A binder for this site on a Bacteroidota response regulator receiver domain-containing protein faces a mixed chemical problem. Greasy side chains on helices and loops lie next to charged ones, so covering the first risks cutting the second off from water. The starting point is an 80-residue helical minibinder.

Target sequence: MENHNRTCIIDDDAIAIFGLKRALKSIGFTPDLSVFENGLEALEKFEKLLENGSELPSLIFIDLNMPVMDGWDFMEEFTKLIPSQKDMPEIYIMTSSMDFKDVEKAKTYGLEDNYLIKPISKEVLEGIVGSLLPYGSCLEIKGEANNL

Starting binder: SKAELERILKELIEEKVEIQKGERLGRVVLRDAQEAYAAEGTDALAQKIAAYESFLKFLGEERTLVQKKIERAKELIAAS

Predicted starting complex, target first:
């Protein structure tokens, strides 16, 4: 069972994607990672996963400001797609800066505590992974930290 | 085995190159934010500058760690 290790990043910003991947690796969290450059591509993939009886990611990092389908458009469509609330992934909103309207909208989805300013630091990710995946803090960097 | 060590070394070198690319991109963003701040110093730009300074510090530490692993892998290959 690997639902808690399936992670999705939805962001069109190459430096943000790289930074997030690197920081996750630095804390020893090496999930089955999917990356989408806009909300529509991610949504279409998730629709196909559900049609095929496959599992959705358990953790999603989504940027608000994307072309084609922005983060809030994705959230609206994604919540319609989810069969039940218990199937809802853990979702973190990523943004370049605080915006009052976005904070208020995050509250409507219950995500007021899941709102992150980019670039996302290693320390922030340690908190997220530690709270979601207790054994995530026990994942070792594969042998290289001590042997190399 | 020596073959496994050589594979690991190749992966570490690629990893270092990716970190260096991230550093280069981050410096461009930081420089652009600093120039914008000099023109019109907003709190948002100040936060962006601080965030990218911290990010670049993190990447530098990561590159140094990978470099140490590269040097160790080379030592082990030479000893095999």
């Amino acid at each position: 069972m690997e639902n808690h290790n399936r992670t999705c990043i939805i962001d069109d910003d190459a430096i943000a994607i790289f930074g997030l991947k690197r920081a996750l690796k630095s804390i020893g969290f090496t999930p089955d990672l999917s990356v989408f450059e806009n909300g529509l591509e991610a949504l279409e993939k998730f629709e196909k996963l559900l049609e095929n009886g496959s599992e959705l990611p358990s953790l999603i990092f989504i940027d608000l400001n994307m072309p084609v389908m922005d983060g809030w458009d994705f959230m609206e469509e994604f919540t319609k797609l989810i069969p039940s609330q218990k199937d809802m992934p853990e979702i973190y909103i990523m943004t370049s800066s605080m915006d009052f309207k976005d904070v208020e909208k995050a509250k409507t989805y219950g995500l007021e505590d899941n709102y992150l300013i980019k670039p996302i630091s290693k320390e922030v990710l340690e908190g997220i992974v530690g709270s979601l995946l207790p054994y995530g803090s026990c994942l070792e960097i594969k042998g290289e930290a001590n042997n190399l | 085995s020596k073959a496994e060590l050589e594979r690991i070394l190749k992966e570490l070198i690629e990893e270092k190159v990716e970190i260096q690319k991230g550093e280069r991109l981050g410096r461009v963003v930081l420089r652009d934010a600093q120039e914008a701040y000099a023109a019109e110093g907003t709190d948002a730009l100040a936060q962006k500058i601080a965030a990218y300074e911290s990010f670049l510090k993190f990447l530098g530490e990561e590159r140094t760690l990978v470099q140490k692993k590269i040097e160790r892998a080379k030592e082990l290959i030479a000893a095999s």

All structures and binding changes here are computational predictions, not laboratory observations. Each mutant is built from the running best and compared with it, and every mutation is in the binder.

Does A44G make this binder stickier to the target?

Result: No, it is predicted to be far less sticky. A44, in helix 2, has no steady target contact, yet the mutant cannot be placed reliably on the target. The contacts do not explain this.

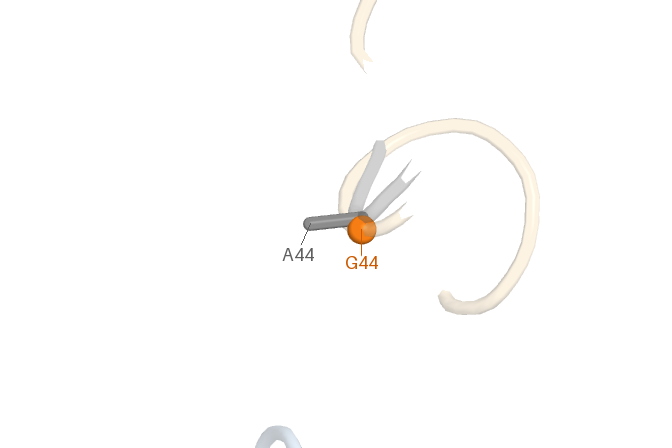
A44G with no target residue close enough to draw; close-ups show old side chains in gray, new ones in orange and target residues in blue. The close-ups each come from a single predicted structure, whose polar contacts are dashed; the text follows the consensus of the predictions, so the two can differ.

With E15G+E18K+E62S, is binding tightened or loosened?

Result: Greatly loosened, by the look of the model, with no clear bound arrangement. E15 in helix 1 normally forms salt bridges with target R22 and K25, E62 in helix 2 also pairs with R22, and E18 grazes target F18. Removing three acids and adding a lysine probably suits this positive patch poorly.

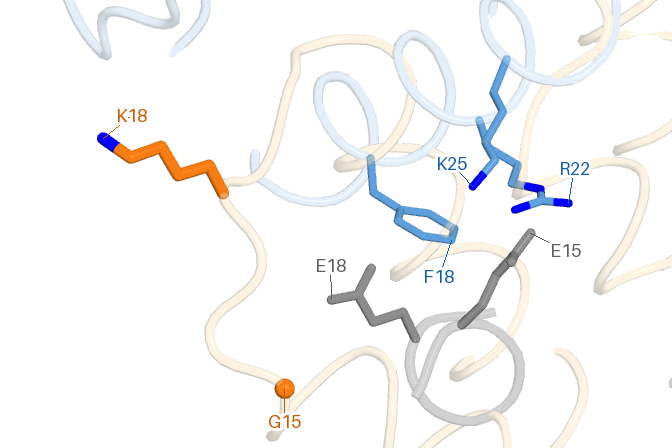
E15G and E18K beside target F18, R22 and K25.

Is the L12M+F58S mutant a stronger binder than the running best?

Result: No, it is predicted to be weaker. In helix 1, M12 rests against target L148, which L12 only brushed. In helix 2, however, F58 lay across target R22, A23, S26 and K122, and serine keeps none of those contacts. The missing ring is the likelier cause.

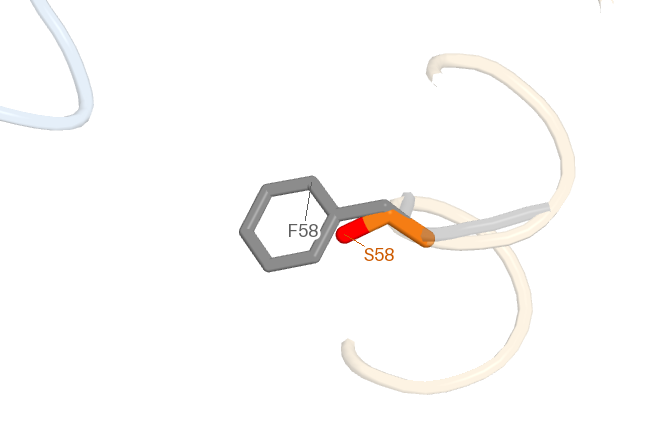
F58S, with no target residue close enough to draw.

Is E15R+L25F+F55G a neutral change as far as binding goes?

Result: No, it is computed to be very detrimental, leaving no dependable pose. Arginine replaces an acid facing target R22 and K25, and a bulkier ring replaces the helix 1 leucine on target I15. Glycine removes the helix 2 ring covering target I15, G19 and P119. Any of these could be responsible.

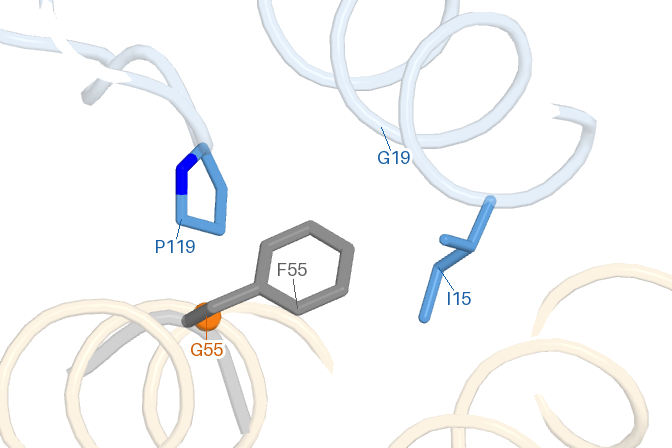
F55G beside target I15, G19 and P119.

If the binder carried I19Y+G26M, would its binding get stronger?

Result: No, it would be expected to weaken sharply. In helix 1, I19 sits against target F18 and R22, while G26 skims target I15. The larger replacements may crowd this face, though the mutant's placement is too uncertain to tell.

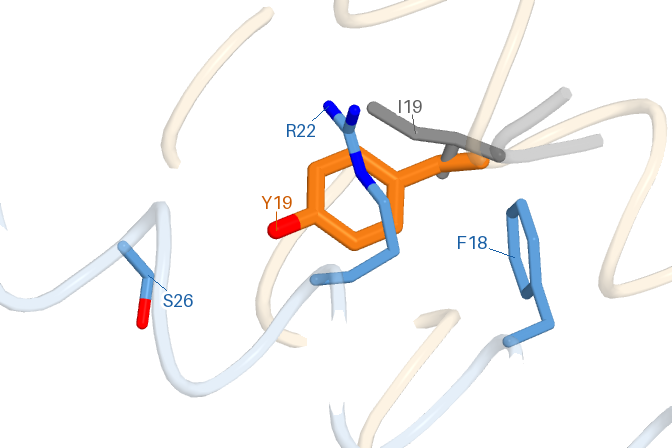
I19Y with target F18, R22 and S26.

Does E62I make this binder stickier?

Result: No, far less sticky in the prediction, with no settled binding mode. E62 both leans on target R22 and pairs with its charge. Isoleucine can offer only the packing, which suggests that this arginine needs a polar partner here.

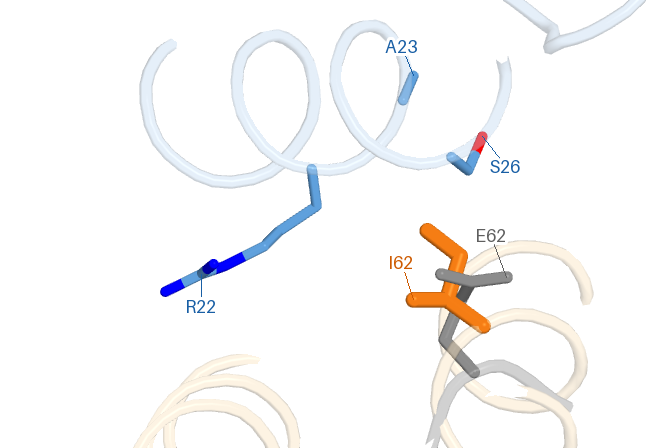
E62I with target R22, A23 and S26.

With Q34R+Y52V, is binding tightened or loosened?

Result: Tightened, by the look of the model. Position 34 in helix 1 has no steady target contact before or after, and V52 in helix 2 gives up the tyrosine's contact with target P119. Elsewhere, binder S54 meets P119 as binder F55 leaves it, and binder E4 and I8 reach target E144. These scattered changes give no clear explanation. Both mutations enter the running best.

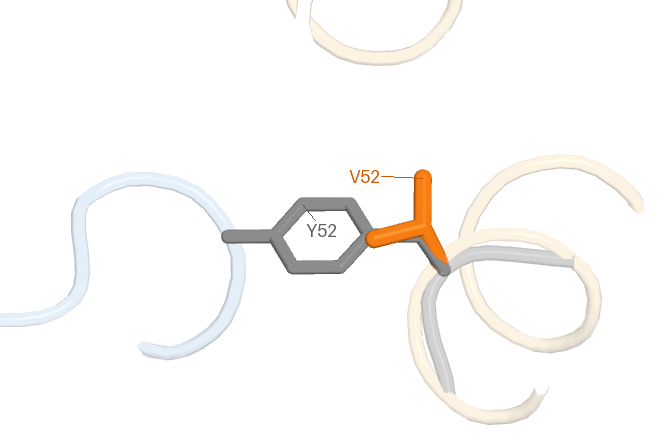
Y52V, with no target residue near enough to show.

Is the F58W mutant a stronger binder than the running best?

Result: No, it is predicted to be much weaker. Tryptophan keeps target R22 and A23 but trades K122 for G19, and the binder's contacts with target E144 disappear. The larger ring may fit awkwardly in this particular pose.

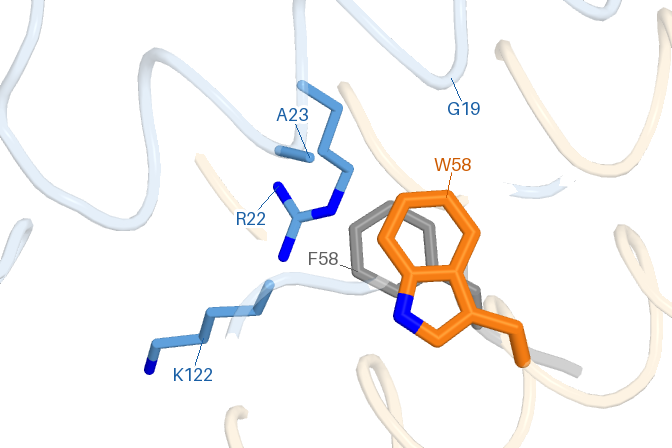
F58W among target G19, R22, A23 and K122.

Is G22F+G26S+F58W a neutral change for binding?

Result: No, it is computed to be beneficial. In helix 1, G22 hardly reached target F18, whereas F22 covers target A14, I15 and F18. Binder S26, like the glycine before it, just grazes target I15. The binder shifts, and W58 now reaches target G19 and S121 while keeping R22, A23 and K122.

Since F58W alone hurts, its effect appears to depend on its company, plausibly the new ring burying a greasy patch. All three mutations carry forward.

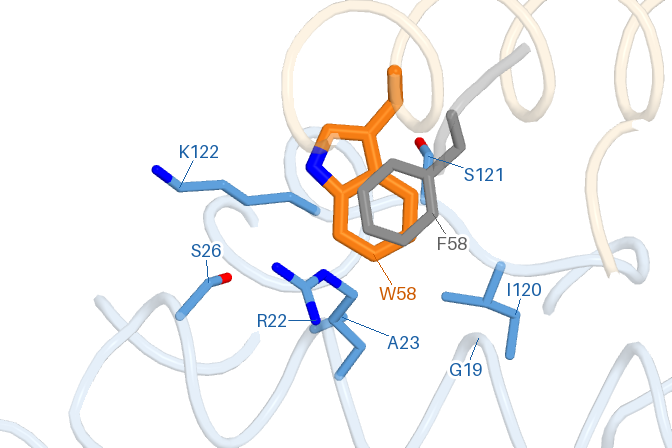
F58W among target G19, R22, A23, S26, I120, S121 and K122.

If the binder carried I13K+S54P+W58F, would its binding get stronger?

Result: No, predicted binding would stay about the same. Position 13 in helix 1 remains off the interface, and position 54 in helix 2 only skims it. F58 holds most of the tryptophan's contacts, exchanging target G19 for S26, so either ring seems workable in this setting. The running best keeps W58 and takes none of these mutations.

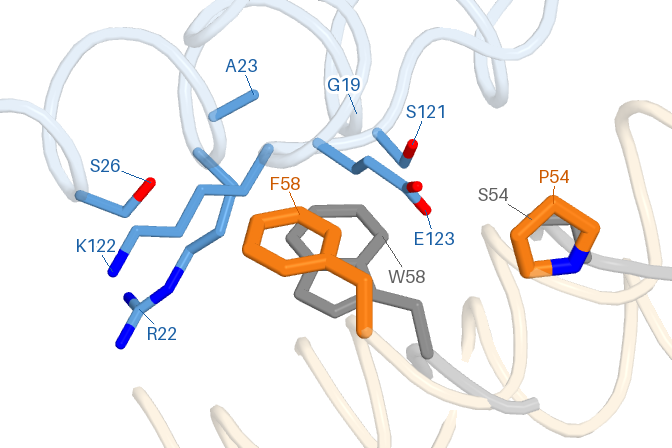
W58F and S54P near target R22, A23, S26, S121, K122 and E123.

Does E18T+I19E+E62W make this binder stickier?

Result: No, it is modelled as far less sticky and finds no convincing seat. In the running best, E18 lies on target F18, while I19 and E62 touch target R22. Losing the E62 salt bridge echoes E62I, although the two helix 1 mutations may also contribute.

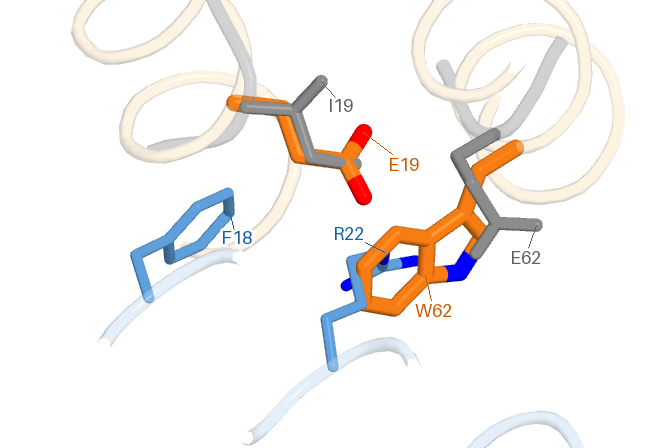
E62W and I19E beside target F18 and R22.

With F55M, is binding tightened or loosened?

Result: Greatly loosened, going by the prediction, and the pose becomes uncertain. F55 spans target I15 and G19 on a helix and P119 and I120 on a loop. Methionine is also greasy, so the broad, rigid shape of the ring probably matters.

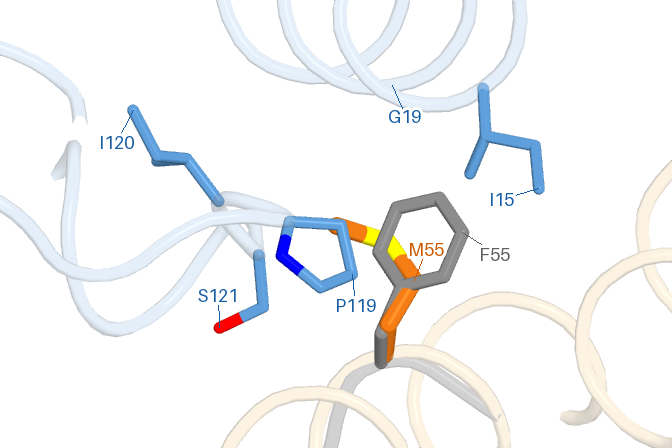
F55M among target I15, G19, P119, I120 and S121.

Is the E18R+I19R+A51I mutant a stronger binder than the running best?

Result: No, it is predicted to be far weaker, with no trustworthy placement. E18 and I19 touched target F18 and R22 respectively, so the new arginines may repel R22. In helix 2, A51 already sits against target I117, where isoleucine may lack room. These effects cannot be separated.

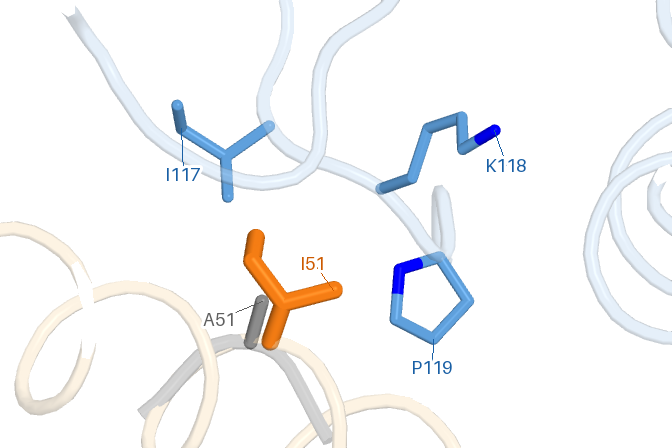
A51I beside target I117, K118 and P119.

Is V52Y a neutral change as far as binding goes?

Result: No, the model finds it beneficial. In the current pose V52 touches target P119, and tyrosine keeps that contact while extending to target I15. Its ring likely helps by bridging loop and helix. This return to the starting residue joins the running best, so a mutation from a successful pair need not be worth keeping.

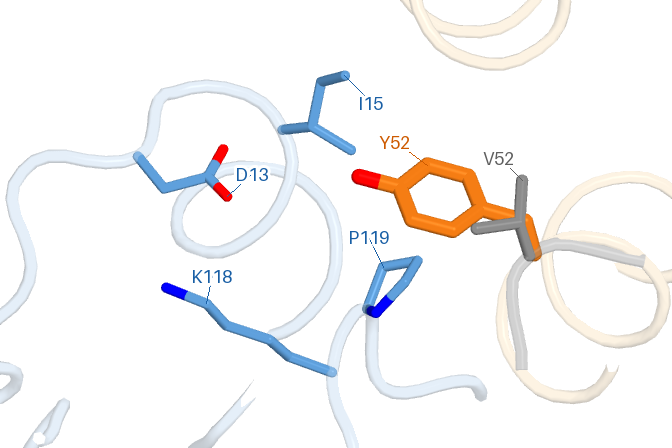
V52Y with target D13, I15, K118 and P119.

If the binder carried A44G+A51P, would its binding get stronger?

Result: No, it would be expected to stay about the same. G44 loses faint contacts with target S96 and S97, while compact P51 rests on target I117 as alanine did. The contacts do not reveal why A44G is tolerated here but not in the starting binder. Neither mutation is kept.

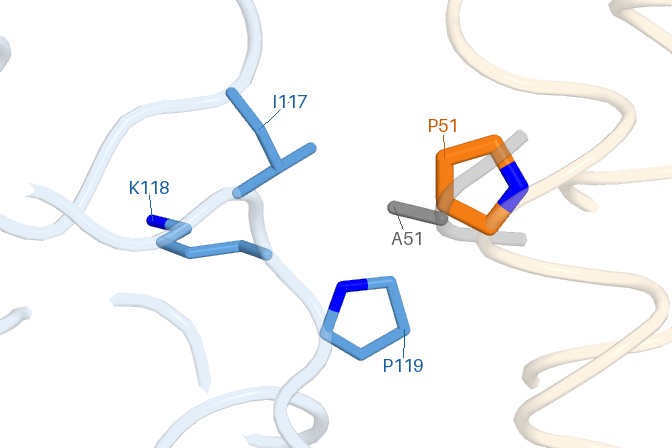
A51P beside target I117, K118 and P119.

Does F22I+E62Q make this binder stickier?

Result: No, it is predicted to be less sticky. I22 holds target I15 and F18 but misses A14. Q62 hydrogen bonds to target R22 in place of the salt bridge, and binder Q47 loses target S97 and M98. Reduced greasy coverage and lost charge pairing could both matter.

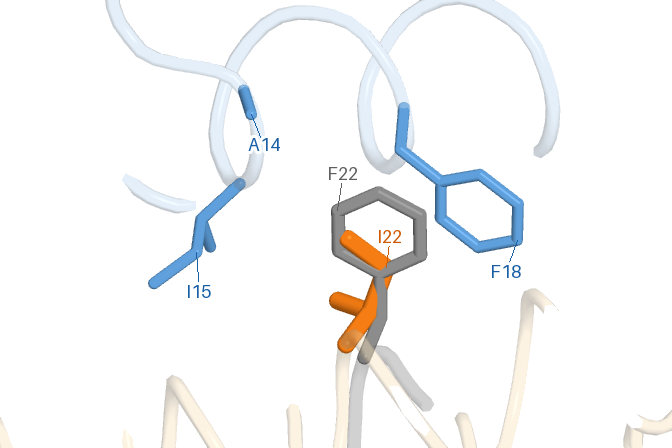
F22I against target A14, I15 and F18.

With L25M+W58D, is binding tightened or loosened?

Result: Loosened, by the look of the model. M25 touches target I15 just as leucine did. D58 gains a hydrogen bond to the backbone of target K122 but surrenders the ring's packing across R22, A23, S121 and K122. As with serine, a small polar group seems a poor substitute.

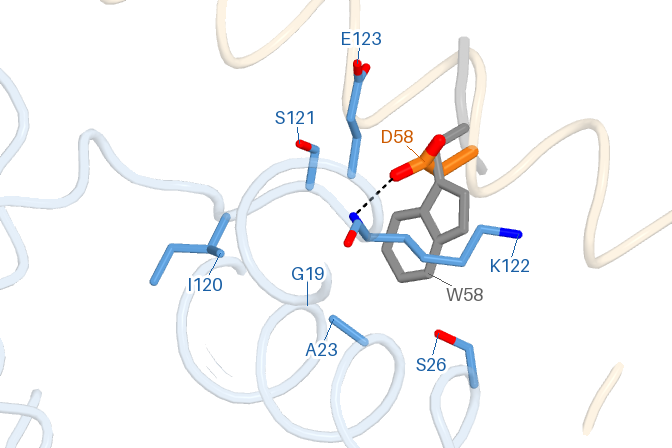
W58D near target G19, A23, S26, S121 and K122.

Is the E61D mutant a stronger binder than the running best?

Result: No, the two are predicted to be equivalent. Neither acid at this helix 2 position steadily touches the target. Binder Q47 loses its hydrogen bond to the backbone of target M98 at no apparent cost, and the running best stands.

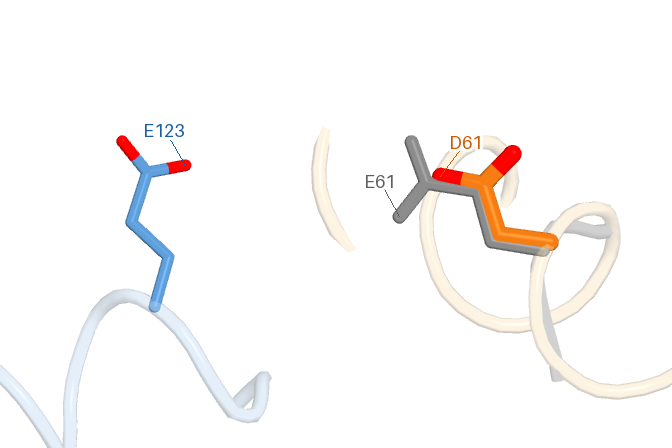
E61D near target E123.

The best design overall carries G22F+G26S+Q34R+F58W. It is predicted to bind far better than the start, and its interface is modelled with confidence.

Final binder: SKAELERILKELIEEKVEIQKFERLSRVVLRDAREAYAAEGTDALAQKIAAYESFLKWLGEERTLVQKKIERAKELIAAS

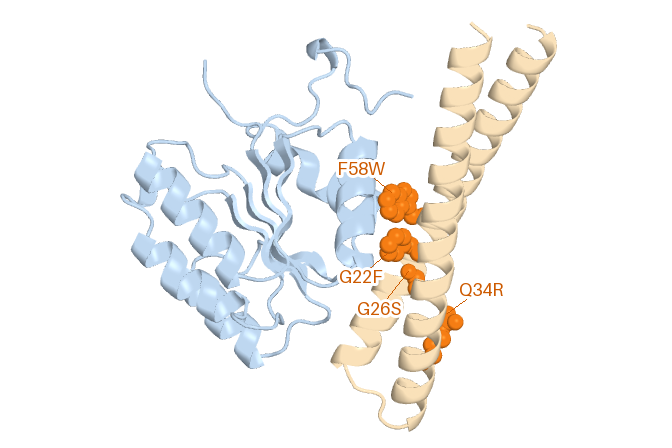
The final complex, with the target in pale blue, the binder in pale orange and side chains that differ from the start as orange spheres.

For this target, the predictions favor aromatic rings over the greasy surface. Binder F22 covers target A14, I15 and F18, while binder Y52 and F55 bridge target I15 and P119. Binder position 58 lays a ring across target R22, A23 and K122, with phenylalanine workable and tryptophan dependent on context. Alongside these, the predictions favor acids at binder positions 15 and 62 to pair with target R22, the evidence being firmest for E62.

The clearest things to avoid are methionine at binder position 55 and a greasy replacement for E62. Combined mutations also argue, less directly, against small polar residues at binder position 58, positive charges near target R22, and extra bulk at binder positions 19, 26 and 51.